The target is a bacterial VOC family protein.

Target sequence: MFSYATLGSNNLDKSVAFYLELLKEQGAKTLIKMDRIVFIGKSMQSPMLAICIPYNKEPATPGNGTMLSIAPGSKEKVDELYHKAIALGARCEGAPGQRIPNTFYGAYVRDLDGNKLCFNHFG

Starting nanobody, numbered sequentially along the chain: QVQLVESGGGVVQPGRSLRLSCAASGFTDSTDIMGWYRQAPGKQRELVASIFKSLDQINYADSVKGRFTISRDNSKNTMYLQMNSLKPEDTAVYYCATFSYDSSKHYSYIHWGQGTQVTVSS

Backbone model:
């Protein structure tokens, strides 16, 4: 469906290090590195996460109502990603739990720049 | 076989200090992050502090900043938590955690200790 999504950063190197470590098991690596933007993912043929310094040179802010969700493959892996994100400096926005019975298990954090992330498993 | 052994918990009066230790054994080279979590009765497990093996990056929960200090001795594979100015709200079971990655299996692990009780009461 999508090629990549962008997340704004106020410290590019620090944000890239955060996502490379967090998503290591998901195969995340630096694919394209440019002065203002770094593309992270498994390959150019898969959806990528782009970490960028805002083009307008203003501080990056989270978009109200914007959230990216990552599906690591199981409820156990949702728990692991959540705890790892927090250990890496993310803030909790919702501990792992069954949000919709039999349908949606999820956890929520804010990254180092306040961007909202979800870790989810449908089931 | 990976093992994490916490020690140093106990019962203390408010305002006093405790020092927790976590001795880790059976690990591979890929233990990059260690941390202390705590869980009070009826509450969810929460991060207290985390520390990287190869970097000076340290994170603290807001509720413990300025009072608690995390450190690690990589030569002994041991992590510490110095808890000063303890409050009743710090009463919880404290768990050591490690975050490791096995590159040969392409798989991440969280290892948890069994926990050590800290009780702060008058």
């Amino acid at each position: 469906m999508f090629s990549y999504a962008t997340l704004g950063s106020n410290n590019l190197d620090k944000s890239v290090a955060f996502y490379l470590e967090l998503l290591k098991e998901q195969g995340a690596k630096t694919l394209i590195k440019m002065d203002r933007i770094v593309f992270i993912g498994k390959s150019m043929q898969s959806p990528m996460l782009a970490i960028c310094i805002p083009y307008n040179k203003e501080p990056a802010t989270p978009g109200n109502g914007t959230m990216l969700s990552i599906a690591p493959g199981s409820k156990e892996k949702v728990d692991e990603l959540y705890h790892k994100a927090i250990a890496l400096g993310a803030r909790c926005e919702g501990a792992p739990g069954q949000r919709i019975p039999n349908t949606f298990y999820g956890a929520y954090v804010r990254d180092l720049d306040g961007n909202k992330l979800c870790f989810n498993h449908f089931g | 076989q990976v093992q994490l052994v916490e020690s140093g918990g106990g019962v203390v009066q408010p305002g006093r200090s405790l020092r927790l230790s976590c001795a880790a054994s059976g690990f591979t080279d890929s233990t990059d992050i260690m941390g202390w979590y705590r869980q009070a009765p009826g509450k969810q497990r929460e991060l207290v502090a985390s520390i990287f093996k190869s970097l000076d990056q340290i994170n603290y929960a807001d509720s413990v900043k300025g009072r608690f200090t995390i450190s690690r001795d990589n030569s002994k594979n041991t992590m510490y938590l110095q808890m000063n100015s303890l409050k009743p709200e710090d009463t919880a079971v404290y768990y050591c955690a490690t975050f490791s990655y096995d590159s040969s299996k392409h798989y991440s692990y969280i290892h948890w200790g069994q926990g050590t009780q800290v009780t702060v009461s008058s």

All structures and binding outcomes here are computed predictions, not measurements.

## Design 1: position 106

Q: What's the likely effect of H to A at position 106, in the binder's CDR3?

A: Likely no real change. H106 hydrogen-bonds to the backbone of target E25, while alanine only grazes that residue, which suggests the bond is dispensable. The starting nanobody remains the template, the best design so far, on which each mutation is made.

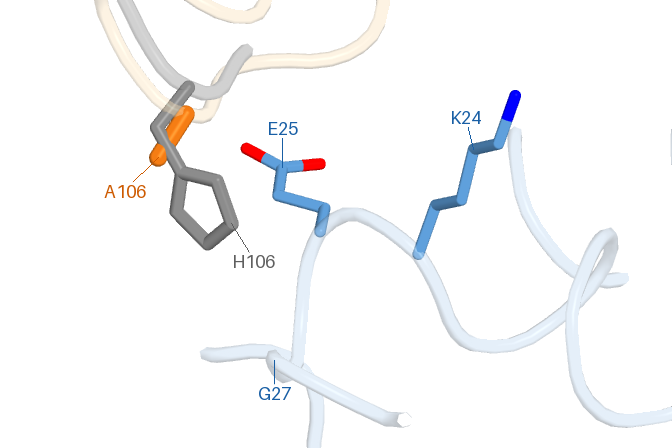
H to A at position 106 near target K24, E25 and G27, with the old side chain gray, the new one orange and target residues blue. Throughout, dashed lines are the polar contacts of just the one model drawn; only those that persist from model to model count as bonds in the text.

## Design 2: position 59

Q: Predict the consequence of N to F at position 59, in CDR2, for target engagement.

A: Probably much weaker engagement. N59 hydrogen-bonds to the backbone of target A87, and the mutant has no reliably predicted binding mode. Phenylalanine cannot make that bond and may be too bulky for the spot. The template keeps N59.

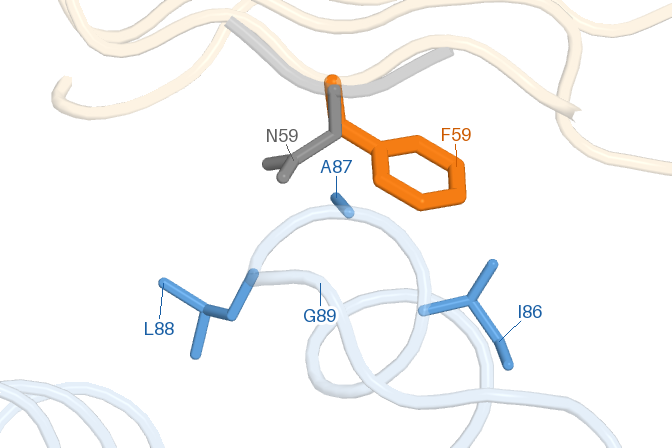
N to F at position 59, overlaid on the template's pose beside target I86, A87, L88 and G89.

## Design 3: position 107

Q: Give a verdict on Y to E at position 107, in CDR3: tighter, looser, or same binding?

A: Much looser, by prediction. Y107 rests against target K77, and with glutamate the binder cannot be placed with confidence. An acid might seem a good partner for lysine, but target E25 is also nearby and may repel it. Y107 stays.

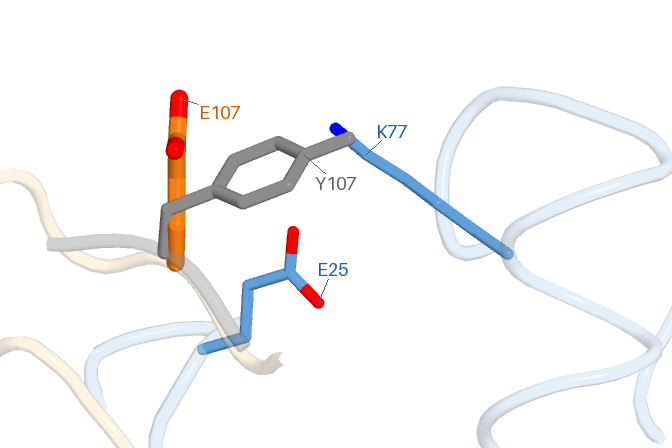
Y to E at position 107, with target E25 and K77.

## Design 4: position 107

Q: What's the likely effect of Y to F at position 107?

A: Likely no real change. Phenylalanine lies against target K77 as tyrosine does, so the hydroxyl it lacks appears to contribute little. The template is unchanged.

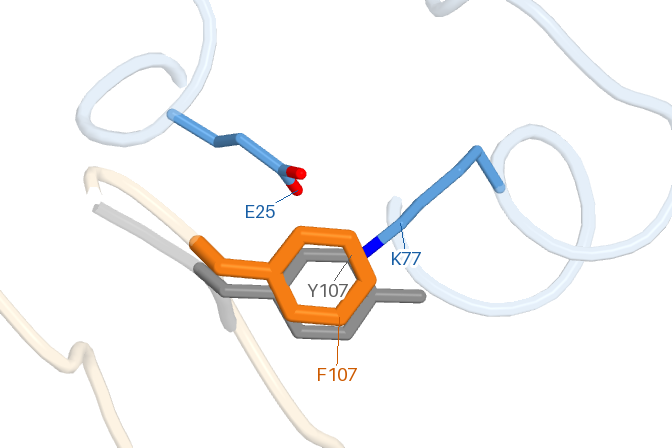
Y to F at position 107, with target E25 and K77.

## Design 5: position 110

Q: Predict the consequence of I to R at position 110, in CDR3, for target engagement.

A: Probably far weaker engagement. I110 sits against target E80, and the mutant yields no dependable complex. Although arginine complements the charge of E80, its long side chain may not fit against this helix. The mutation is dropped.

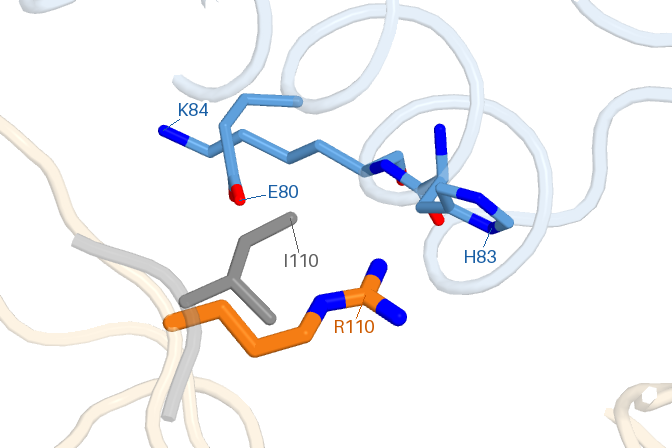
I to R at position 110, with target E80, H83 and K84.

## Design 6: position 32

Q: Give a verdict on D to R at position 32, in CDR1: tighter, looser, or same binding?

A: Predicted to be much looser. D32 lies close to target E21, another negative charge, so reversing it looks attractive on paper. Yet the mutant's placement becomes uncertain, and the contacts do not explain why. The template keeps D32.

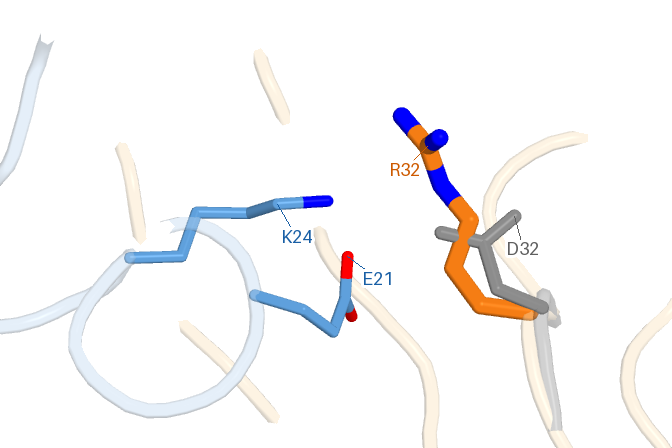
D to R at position 32, overlaid on the template's pose beside target E21 and K24.

## Design 7: position 108

Q: What's the likely effect of S to R at position 108, in CDR3?

A: Likely a large loss in binding. S108 nestles against target E25, and its backbone hydrogen-bonds to both E25 and K77. No convincing complex emerges with arginine, perhaps because its bulk keeps the loop from approaching closely enough for those bonds. S108 stays.

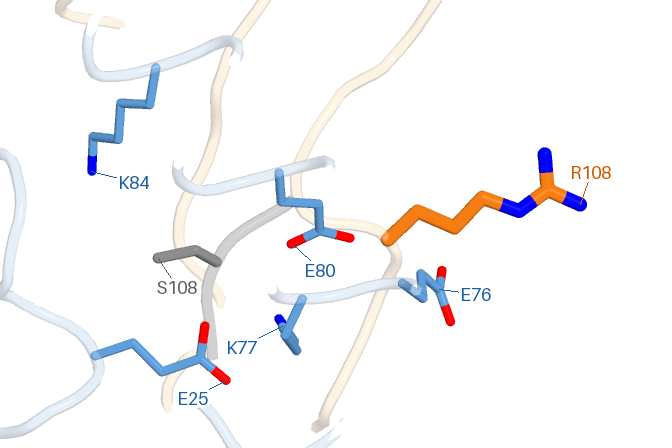
S to R at position 108, overlaid on the template's pose beside target E25, K77, E80 and K84.

## Design 8: position 52

Q: Predict the consequence of F to V at position 52, in CDR2, for target engagement.

A: Probably stronger engagement. Both side chains make a hydrophobic contact with target L88. Since the partner is the same, the reason is uncertain, but the smaller valine may let CDR2 settle more comfortably against the helix. V52 enters the template.

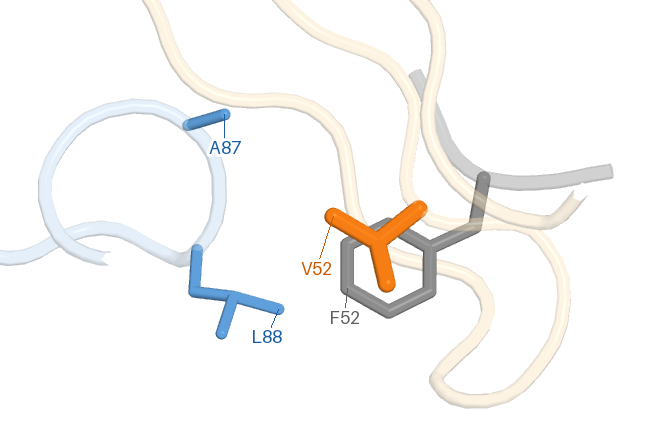
F to V at position 52, with target A87 and L88.

## Design 9: position 108

Q: Give a verdict on S to T at position 108: tighter, looser, or same binding?

A: Much looser, as modelled. In the current template, S108 touches target E25 and bonds through its backbone to target K77. Threonine keeps a hydroxyl and adds only a methyl group, yet leaves no reliable binding mode. Together with the arginine result, this suggests very little spare room. S108 is retained.

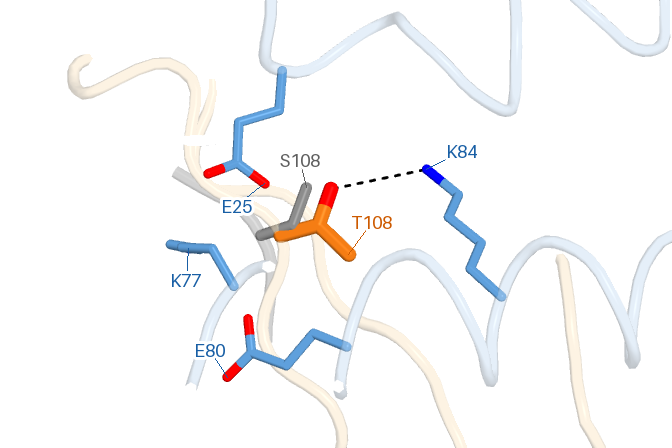
S to T at position 108, with target E25, K77, E80 and K84.

## Design 10: position 50

Q: What's the likely effect of S to E at position 50, in CDR2?

A: Likely a large loss in binding. S50 sits against target A87 and hydrogen-bonds to its backbone, whereas the mutant cannot be positioned reliably. Glutamate would plausibly force a longer, charged side chain against a snug, largely nonpolar patch. The template keeps S50.

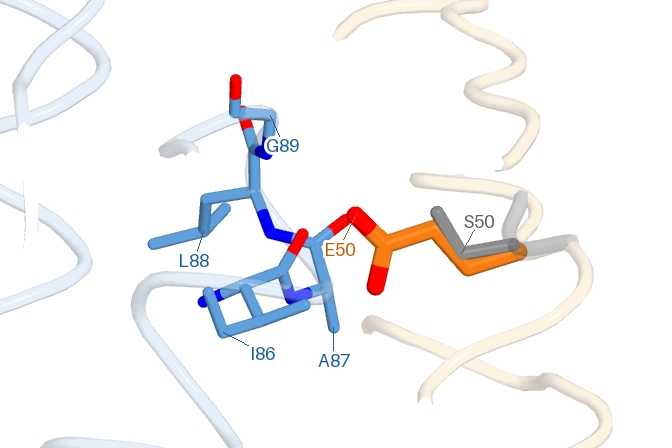
S to E at position 50, overlaid on the template's pose beside target I86, A87, L88 and G89.

## Design 11: position 50

Q: Predict the consequence of S to F at position 50 for target engagement.

A: Probably far weaker engagement. Phenylalanine has no hydroxyl to replace serine's bond to target A87, and again no trustworthy complex appears. With a charged and a hydrophobic replacement both faring badly, small size, the hydrogen bond or both seem to matter. S50 stays.

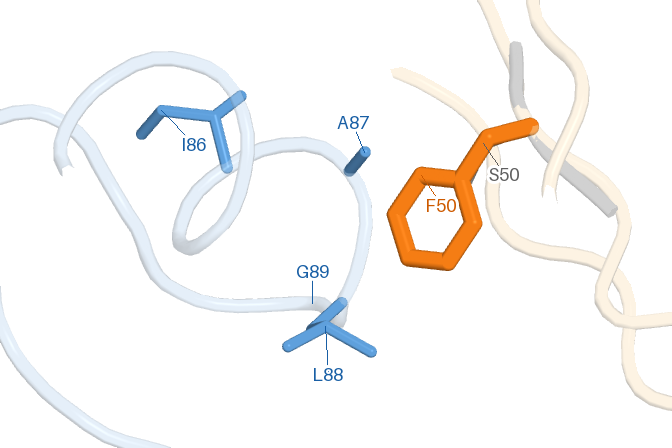
S to F at position 50, overlaid on the template's pose beside target I86, A87, L88 and G89.

## Design 12: position 109

Q: Give a verdict on Y to N at position 109, in CDR3: tighter, looser, or same binding?

A: Looser, by prediction. Either residue makes only glancing contact with target E80, so the contacts do not account for the loss. Tyrosine may help hold CDR3 in shape. The template keeps Y109.

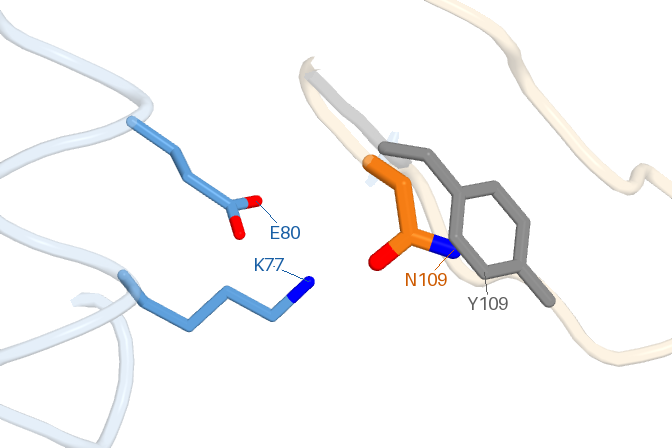
Y to N at position 109, with target K77 and E80.

## Design 13: position 99

Q: What's the likely effect of F to Q at position 99, in CDR3?

A: Likely a large loss in binding. F99 lies across target H83, K84 and A87, and with glutamine the binder's placement is in doubt. A flexible, polar side chain is probably a poor substitute for a broad ring covering this face of the helix. F99 stays.

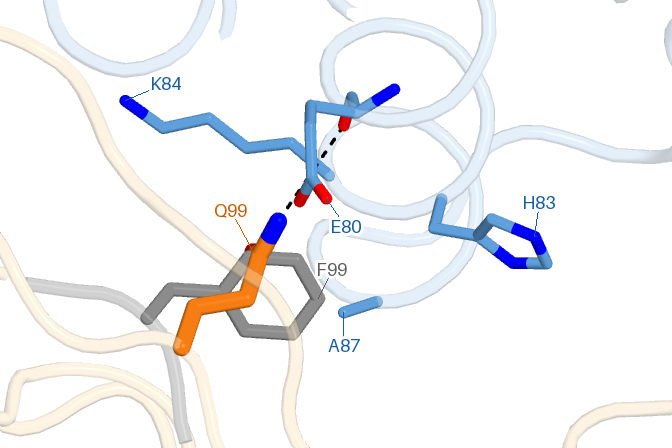
F to Q at position 99, with target E80, H83, K84 and A87.

## Design 14: position 110

Q: Predict the consequence of I to T at position 110 for target engagement.

A: Probably stronger engagement. In the template, I110 touches target E80 and H83. Threonine stays against E80 and adds a hydrogen bond to it, although both this position and binder Y37 stop packing against H83. A compact hydroxyl partner for the acid seems to outweigh those losses. T110 joins V52 in the template.

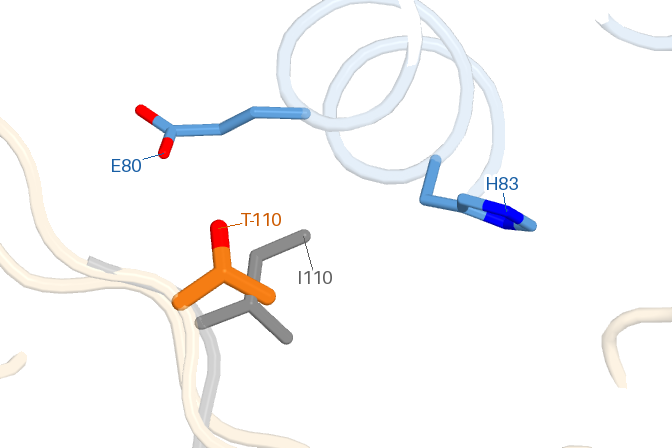
I to T at position 110, with target E80 and H83.

## Design 15: position 106

Q: Give a verdict on H to K at position 106: tighter, looser, or same binding?

A: Predicted to be tighter. H106 leans on target E25 and bonds to its backbone, while lysine only brushes it. Elsewhere, binder Y37 regains its packing against target H83. Alanine brought no gain in an earlier template, so lysine's positive charge near E25 may help, though no steady salt bridge appears. K106 is carried forward with V52 and T110.

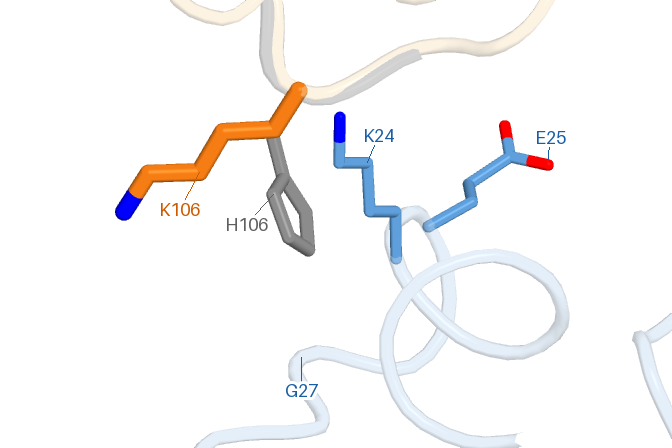
H to K at position 106, with target K24, E25 and G27.

## Design 16: position 32

Q: What's the likely effect of D to H at position 32?

A: Likely a loss in binding. Histidine removes the negative charge beside target E21 but makes no lasting contact of its own. As arginine also fares poorly, aspartate may have a role the contacts do not reveal, such as shaping CDR1. D32 stays.

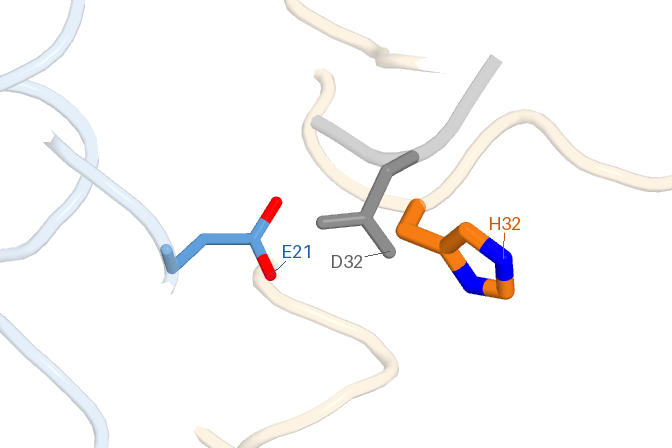
D to H at position 32, with target E21.

## Design 17: position 107

Q: Predict the consequence of Y to R at position 107 for target engagement.

A: Probably no change in engagement. Arginine gives up tyrosine's contact with target K77 and only skims target E25. The hydrogen bonds from the backbone of binder S108 to K77 and from binder T110 to target E80 also disappear. A favorable charge near E25 might compensate, which would fit glutamate's poor showing here. The template keeps Y107.

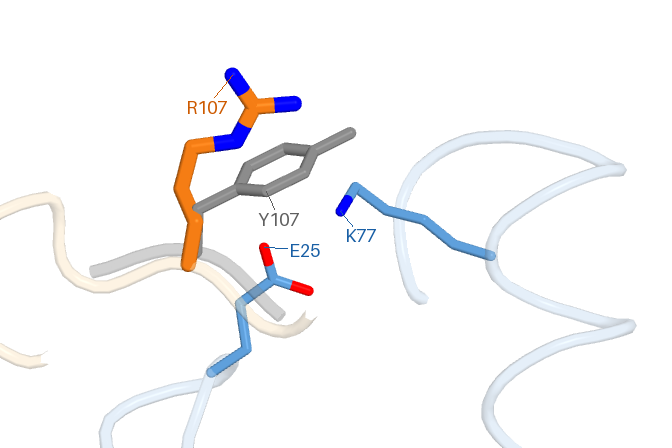
Y to R at position 107, with target E25 and K77.

## Design 18: position 110

Q: Give a verdict on T to R at position 110: tighter, looser, or same binding?

A: Much looser, as modelled. Arginine replaces threonine's hydrogen bond to target E80 with a salt bridge, and lies against both E80 and H83. However, binder Y37 loses its packing and its hydrogen bond with H83, and binder Q44 parts from target A95. The long side chain seems to gain its ion pair by displacing the framework. T110 stays.

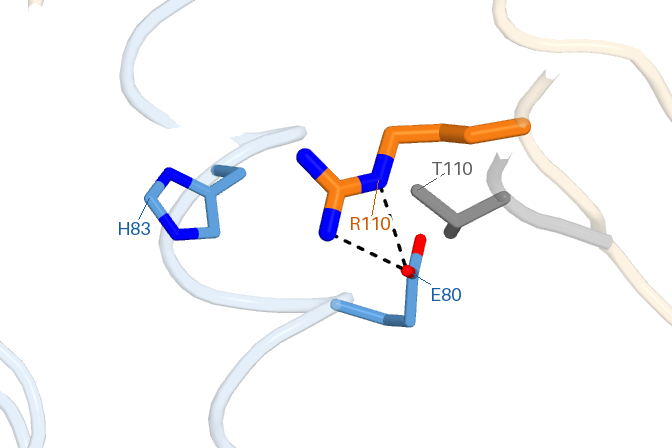
T to R at position 110, with target E80 and H83.

## The resulting nanobody

The best design of the series carries F to V at position 52, H to K at position 106 and I to T at position 110. It is predicted to bind far better than the starting nanobody, and its interface is modelled with confidence.

Final sequence: QVQLVESGGGVVQPGRSLRLSCAASGFTDSTDIMGWYRQAPGKQRELVASIVKSLDQINYADSVKGRFTISRDNSKNTMYLQMNSLKPEDTAVYYCATFSYDSSKKYSYTHWGQGTQVTVSS

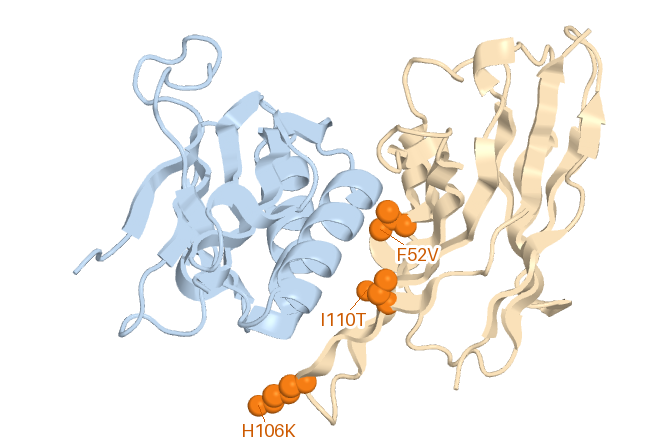
The whole final complex, with the target pale blue, the binder pale orange and the side chains that differ from the start as orange spheres.

The predictions favor a binder that covers the target's helical surface from K77 to L88 and reaches across to E21, K24 and E25. On the binder, they favor an aromatic F99 over target H83 and K84, and compact, polar S50 and N59 bonding to the backbone of target A87. Binder I33 and framework residues Y37, L47 and W112 add to this surface, and binder D62 forms a salt bridge with target R91, though none of these is varied here.

At several other binder positions, small side chains are preferred: valine at 52 against target L88, serine at 108 where the loop's backbone meets target E25 and K77, and threonine at 110 to bond with target E80. Lysine is favored at 106, and position 107 accepts tyrosine, phenylalanine or arginine.

The predictions argue against larger side chains at 50, 59 and 108, glutamine at 99, glutamate at 107, and arginine at 110 even when it makes a salt bridge. They also favor keeping D32 and Y109, whose value is not evident from their contacts with the target.